# Mutating a nanobody against an S1 RNA-binding domain-containing protein

The starting design is a 119-residue nanobody modelled against an S1 RNA-binding domain-containing protein from Actinomycetes. Every structure and binding change described here comes from computation, not experiment.

Target: MTSCRARVRTVPPDRRLCGLRSATAADWAEQHHDVAMVGETRSGRSDVLPRPPCRPRNDYMPNPALNERELAFLRTLRRGQVITGRVIEIADFGVTFVDIGGFTAMINIPELSWRRVDHPADVVTVGQEVTAEVLDVDVERGRVPLSLKALQKDPLLDLRQQIGRAVTGSVTKVAPIGAFVRIEDATNGFEGLVPSSELADRDVKPGDILTVEIVRVDLSRRRIELALRAGRA

Starting nanobody: QVQLQESGGGLVQAGGSLRLSCAASGIDISRSIAAWYRQTPGKQRERIAIISSTGFRIYVDSVKGRFTISRDDAKNTMYLQMNSLIPEDTAVYYCNLLSTAGDDLEYFWGRGTQVTVSS

Predicted complex (target, then binder):
Amino acid sequence: MTSCRARVRTVPPDRRLCGLRSATAADWAEQHHDVAMVGETRSGRSDVLPRPPCRPRNDYMPNPALNERELAFLRTLRRGQVITGRVIEIADFGVTFVDIGGFTAMINIPELSWRRVDHPADVVTVGQEVTAEVLDVDVERGRVPLSLKALQKDPLLDLRQQIGRAVTGSVTKVAPIGAFVRIEDATNGFEGLVPSSELADRDVKPGDILTVEIVRVDLSRRRIELALRAGRA
Amino acid sequence: QVQLQESGGGLVQAGGSLRLSCAASGIDISRSIAAWYRQTPGKQRERIAIISSTGFRIYVDSVKGRFTISRDDAKNTMYLQMNSLIPEDTAVYYCNLLSTAGDDLEYFWGRGTQVTVSS
Repeated sequence: MTSCRARVRTVPPDRRLCGLRSATAADWAEQHHDVAMVGETRSGRSDVLPRPPCRPRNDYMPNPALNERELAFLRTLRRGQVITGRVIEIADFGVTFVDIGGFTAMINIPELSWRRVDHPADVVTVGQEVTAEVLDVDVERGRVPLSLKALQKDPLLDLRQQIGRAVTGSVTKVAPIGAFVRIEDATNGFEGLVPSSELADRDVKPGDILTVEIVRVDLSRRRIELALRAGRA
Repeated sequence: QVQLQESGGGLVQAGGSLRLSCAASGIDISRSIAAWYRQTPGKQRERIAIISSTGFRIYVDSVKGRFTISRDDAKNTMYLQMNSLIPEDTAVYYCNLLSTAGDDLEYFWGRGTQVTVSS
């Protein structure tokens, strides 16, 4: 049983796309690297554990396998089940630990909210009771990942119903593929792309206000395609 | 390497008190969730108390009000104060850490210490 290197990629690129946020300029530009900027190894490589340092087995006190009581409890859980628990810890990597009746479950940052979460403490507090959906029951590793956002409506679904609607947005970045425009304001507004072909010869700069039309919403990639509204220029 | 060493167990009369200690080496407990488990003969180990890195505590009903889990991060040690002991508290008591720091999400266990409560 050798497990101490569970955490691997410091930040999977797709994790940044949760909540109301749509794909950013970096996400669009880094498409071929959104899986692993790291090539599977990382910083801290030289300090990475050879499996042994994380082995308390040197004192022959390894992490015990789940006992029968714990196994019986895990057998009562189902993927998709809604449960309540109490937040007990927010760890350095943003993992939120939740006590669910004598077993410690976890919520990863992307599962806290459909909105962008900079820090879990912005969404949950130690001691807070939460209601979450069970994403999986990993008996082999003794882990139960939970999701708060699974019980929340995906706000990008509402935007898809507004295809064809004109909105005003501000340019956040200009890149060779086009101009990124923030629509529906606040800290968690959507950001979409006006492709270069739609800009023609306009000189668009960050901060410019554009009237754009929502053309396409890709839920799986969380991308919003925009077009300049022809009726105003 | 991580080592957890329990101490403070022993024989005590019903109604008495004991304080268990769990000294850690090779790991900084200040960034860990700490817990006490116990195992009675013929039964599986059960978690009876847990304390977060910020001091938030949860107890099972059978010990609530009688046991207090605590931590002293400067000494890298956690404790279980056991008051009003009853014979049903007789068990091997284990300390446990879940590291929430660095690269590791791993549980560490002590060797256990026997507590025997006589009537």

Numbering runs sequentially along each chain, not by an antibody scheme. The nanobody lies across the target's strands. Its CDR2 residues F56 and I58 rest on target I88, while I33 from CDR1 and L98, T100 and L105 from CDR3 gather around target F97. The framework participates too, with E46 and R47 forming salt bridges to target R69 and D99, respectively. Mutations always refer to the nanobody.

## Step 1: T54I/F108I

T54I/F108I leaves predicted binding about level with the start and is not kept. In CDR2, isoleucine turns a glancing contact with target V126 into packing, without evident benefit. CDR3 position 108 has no lasting target contact with either side chain.

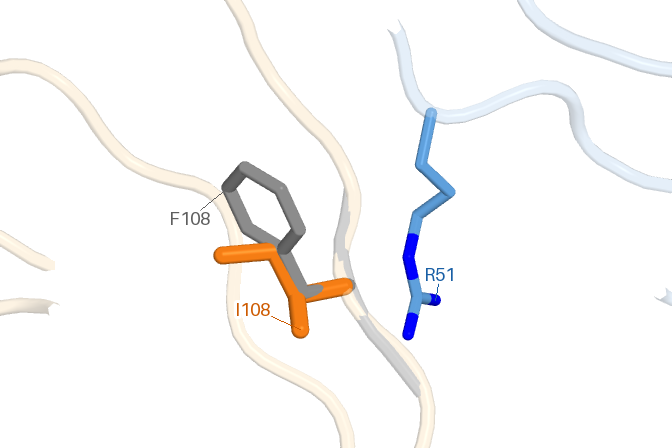
F108I near target R51, with the old binder overlaid on the new pose; in close-ups, old side chains are gray, new ones orange and target residues blue. The close-ups each come from a single predicted structure, whose polar contacts are dashed; the description keeps to bonds found in a majority of the models.

## Step 2: D104E

D104E makes little difference to the prediction, so the start remains the best design so far. This CDR3 aspartate only grazes target R5, and the longer glutamate only grazes target R51.

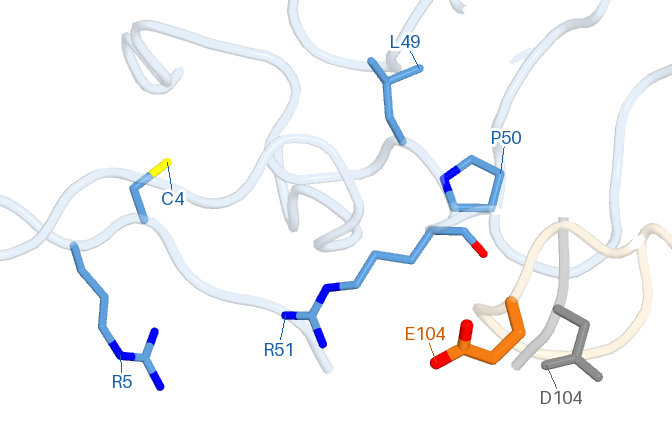
D104E with target R5, P50 and R51.

## Step 3: I50F/F56K

I50F/F56K comes out far behind in the prediction and is dropped. The variant has no reliable placement on the target. Originally, F56 lies against target R86, I88, V126 and G127, and I50 brushes target I88 and T104. A charge on that largely nonpolar patch, or crowding by the new ring, could be responsible.

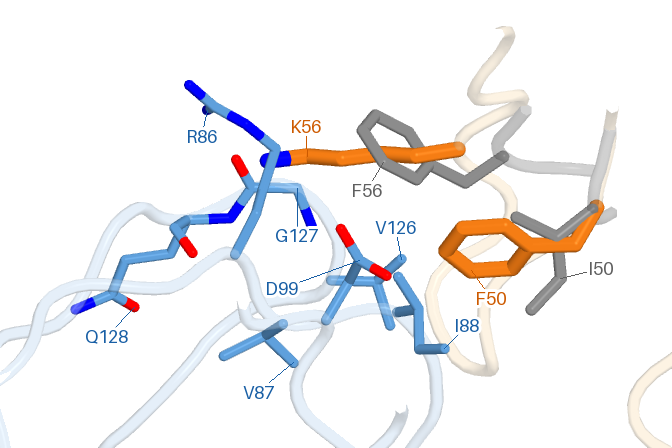
I50F/F56K overlaid on the earlier design's pose, with target R86, I88 and V126.

## Step 4: S53Y/D103S

S53Y/D103S is predicted to diminish binding sharply and is discarded. No convincing complex emerges. S53 hydrogen-bonds to target E89, whereas D103 merely skims target F93, so bulky tyrosine at 53 is the likelier, though unproven, cause.

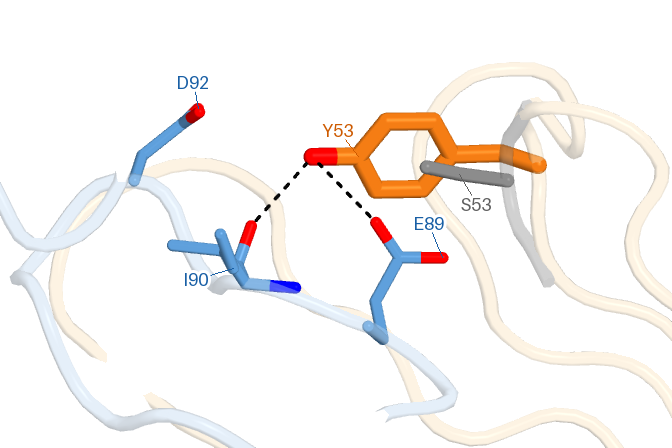
S53Y with target E89, I90 and D92.

## Step 5: S53T/T100L

S53T/T100L comes out ahead in the prediction and becomes the best design so far. Threonine retains serine's hydrogen bonds to target E89 and, with its extra methyl group, also packs against that residue. In CDR3, T100 lay against target A91 and F97, while L100 meets target E89 and F97. Added nonpolar contact plausibly helps, but neither mutation is tested alone.

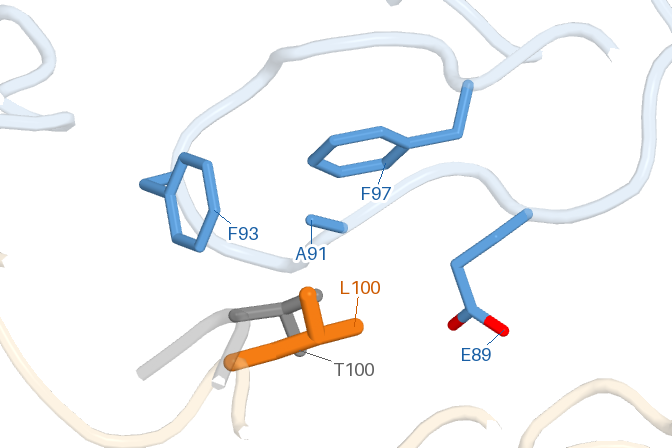
T100L with target E89, A91, F93 and F97.

## Step 6: D103G/E106D

With D103G/E106D, predicted binding holds steady, and the pair is not adopted. Neither original CDR3 residue has a persistent contact in the best design so far. G103 brushes target P50 and D106 gains a salt bridge to target R5, so a new ion pair need not bring a net gain.

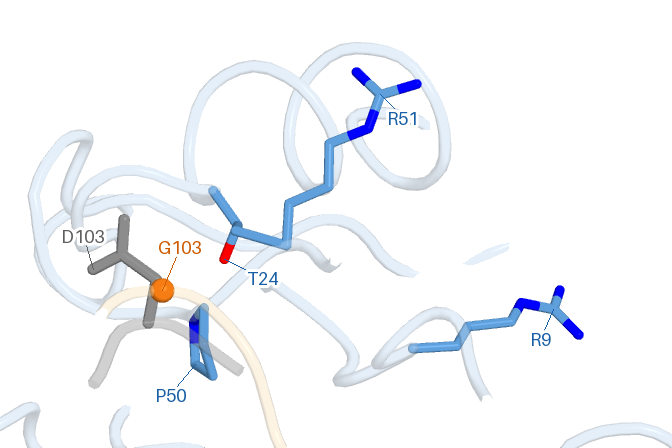
D103G with target R9, P50 and R51.

## Step 7: S52K/D104E

The S52K/D104E variant is predicted to bind far more weakly and is set aside. It docks differently: K52 pairs with target E89 and hydrogen-bonds to the target Y60 backbone, while position 104 trades target R7 for salt bridges with R141 and R143. S52 only skimmed target I88 and E89. Since D104E alone was neutral earlier, the long lysine may be what disrupts the fit.

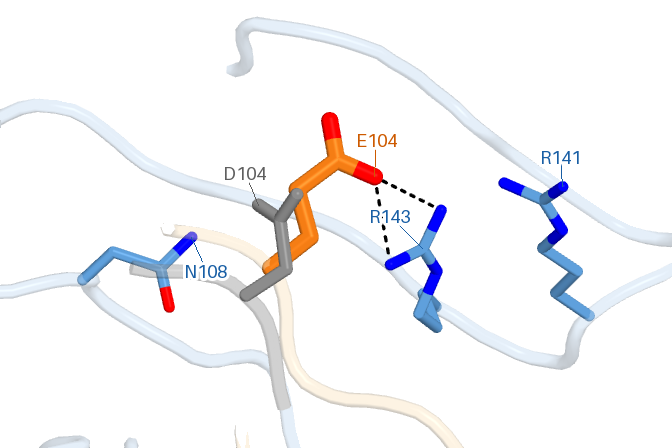
D104E with target N108, R141 and R143, the old binder overlaid on the new pose.

## Step 8: T54S

T54S has no clear effect on predicted binding and is not retained. Threonine lightly touches target E89 and V126, and serine only V126. Together with step 1, this suggests a tolerant position at the interface edge.

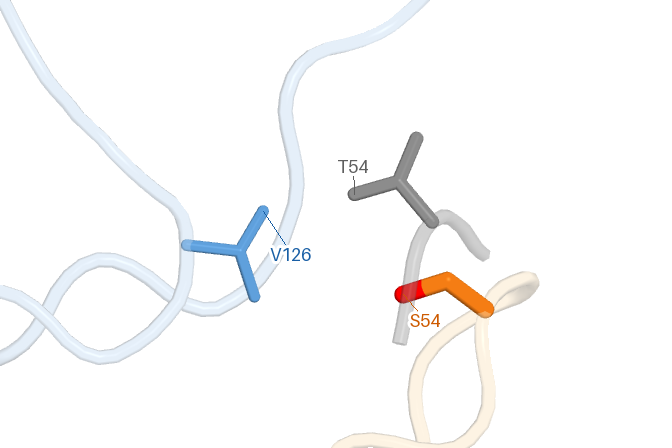
T54S beside target V126.

## Step 9: S52G

S52G is predicted to boost binding and is carried forward. Glycine, like serine, only grazes target I88 and E89, so the contacts do not explain the gain. The pose shifts, and losing the side chain may let CDR2 settle more comfortably, consistent with the poor result for lysine here.

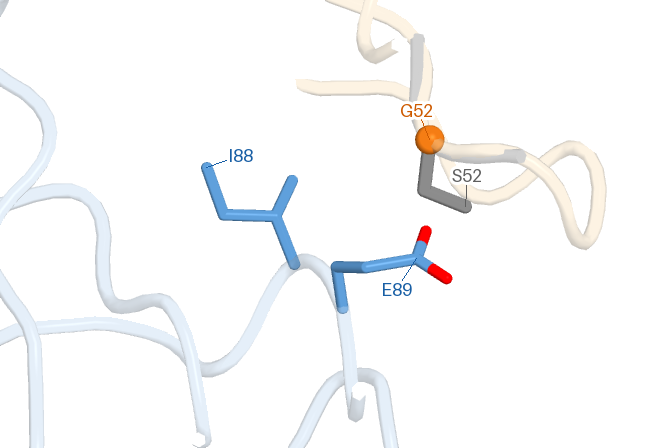
S52G with target I88 and E89, the old binder overlaid on the new pose.

## Step 10: L100K/D103T

L100K/D103T falls far behind in the prediction and is rejected. L100 now spans target E89, F93 and F97, but lysine keeps only F93, although nanobody L98 gains contact with F97. Position 103 stays clear of the target, which points to lysine as a poor match for this aromatic surface.

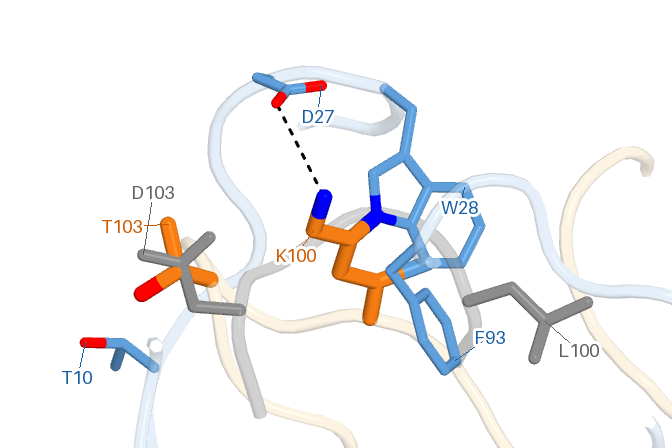
L100K/D103T with target T10, W28 and F93, the old binder overlaid on the new pose.

## Step 11: T53Y/F56R

Predicted binding drops steeply with T53Y/F56R, which is not kept. The model cannot place this variant confidently. It replaces both the threonine bonded to target E89 and the ring covering target I88 and V126. Tyrosine at 53 and a positive charge at 56 each echo an earlier setback, but their effects cannot be separated.

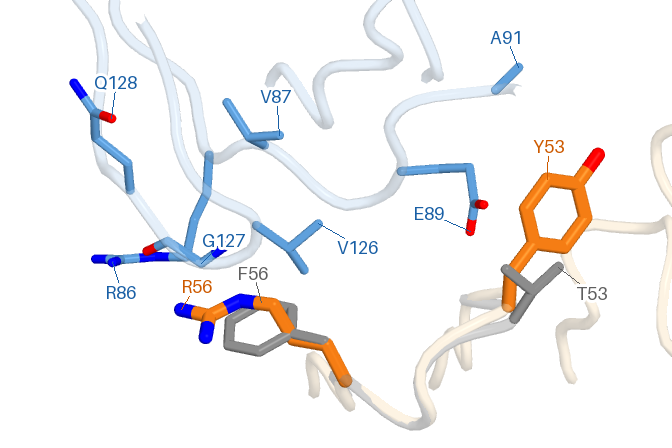
T53Y/F56R overlaid on the earlier design's pose, with target R86, E89 and V126.

## Step 12: I33S/L105Q

I33S/L105Q is predicted to weaken binding greatly and is abandoned. I33 and L105 both pack against target F97, with I33 also reaching target E89. Their polar replacements yield no dependable pose, probably because the hydrophobic cluster around F97 is eroded.

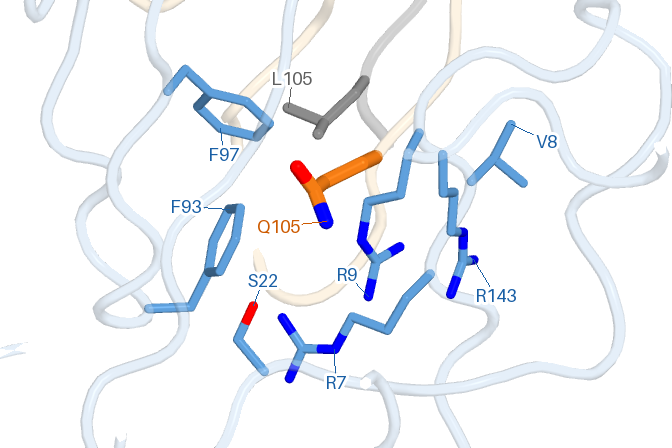
L105Q with target F93, F97 and R143.

## Step 13: G102D/Y107R

The G102D/Y107R variant is predicted to bind more tightly and becomes the best design so far. Neither original CDR3 residue had a stable contact. R107 forms a salt bridge with target E70, packs against target A65 and hydrogen-bonds to its backbone. D102 just brushes target F93, while nanobody D104 gains a backbone hydrogen bond to target R143. Arginine looks the likelier contributor, though it is not tested alone.

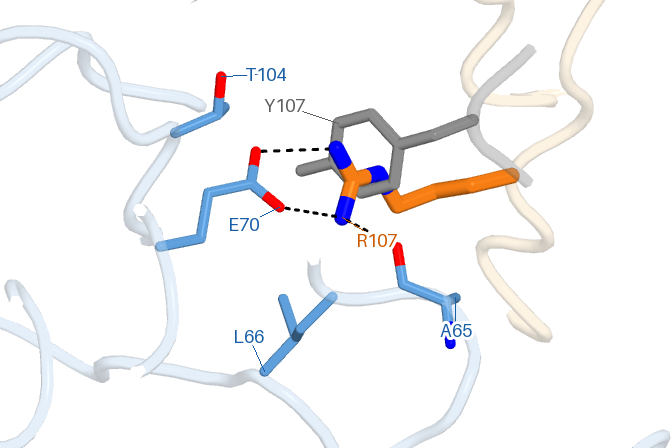
Y107R with target A65, L66 and E70.

## Step 14: L100K/D104K

L100K/D104K comes out far behind in the prediction and is discarded. K100 reaches target F93 and F97 but loses leucine's contact with target E89. K104 loses the bond to target R143, possibly through charge repulsion. Nanobody R107 also leaves target A65, and nanobody I50 no longer packs on target I88. As in step 10, lysine at 100 accompanies a large loss.

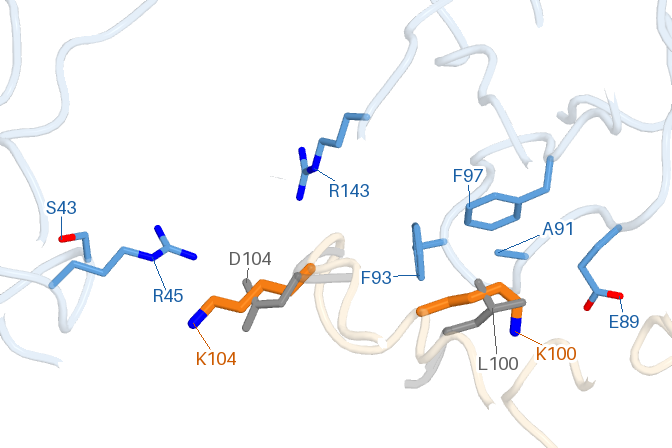
L100K/D104K with target E89, F93, F97 and R143, the old binder overlaid on the new pose.

## Step 15: F56M

F56M is roughly neutral in the prediction, and phenylalanine stays. Methionine covers the same target residues, R86, I88, V126 and G127, though nanobody I50 and R107 lose some packing. The site apparently needs hydrophobic bulk more than an aromatic ring.

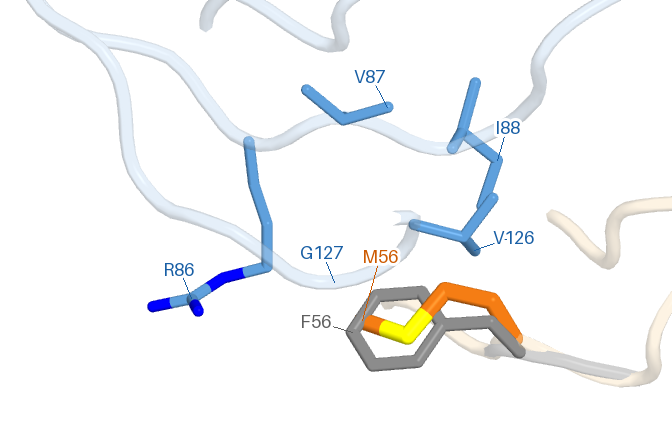
F56M with target R86, I88 and V126, the old binder overlaid on the new pose.

## Step 16: L105Y

L105Y leaves predicted binding essentially unchanged and is not adopted. Tyrosine, like leucine, lies against target F93, F97 and R143. Nanobody R45 and L98 gain packing while I50 and R107 lose some, perhaps balancing out.

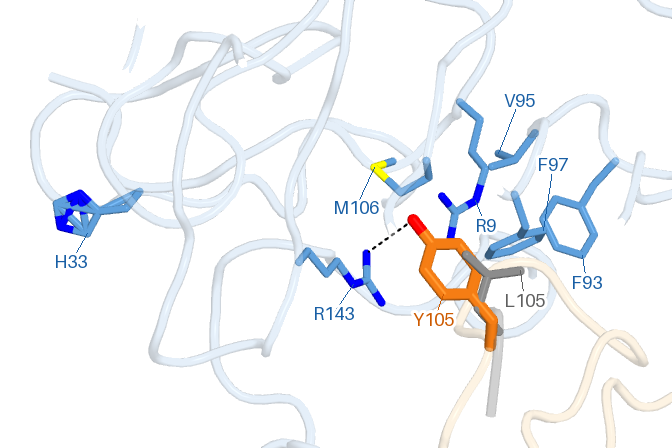
L105Y with target F93, F97 and R143.

## The final design

The best design overall, from step 13, carries S52G/S53T/T100L/G102D/Y107R. It is predicted to bind far more tightly than the start, with a confidently modelled interface.

Final nanobody: QVQLQESGGGLVQAGGSLRLSCAASGIDISRSIAAWYRQTPGKQRERIAIIGTTGFRIYVDSVKGRFTISRDDAKNTMYLQMNSLIPEDTAVYYCNLLSLADDDLERFWGRGTQVTVSS

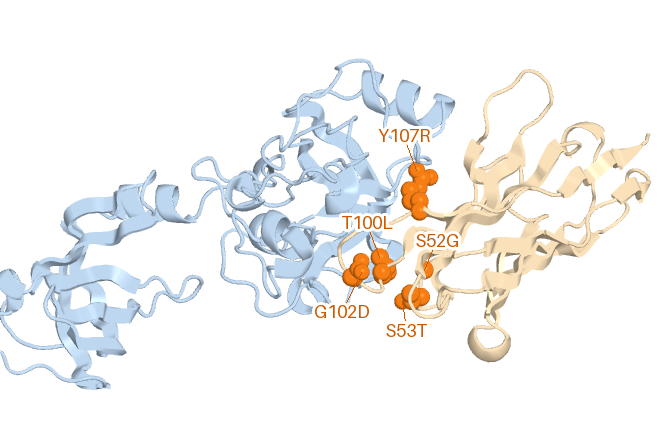
The final complex, with the target pale blue, the binder pale orange and side chains that differ from the start as orange spheres.

## What this target wants

The predictions favor hydrophobic cover on two patches. Nanobody I33, L100 and L105 surround target F97, with the leucines also reaching target F93; tyrosine is tolerated at 105. Nanobody I50, F56 and I58 cover target I88, and methionine can serve at 56. Near target E89, small residues are preferred: glycine at 52 and threonine at 53, whose hydroxyl suits hydrogen bonding.

Complementary charges flank these patches: nanobody R107 with target E70, and the untested framework residues E46 and R47 with target R69 and D99. Nanobody positions 54, 103, 106 and 108 appear permissive.

The predictions disfavor positive charges at 56 and 100, bulky residues at 52 and 53, and polar replacements at 33 and 105. Lysine at 104 and phenylalanine at 50 are also suspect. All of these warnings come from paired mutations, so individual blame remains an inference.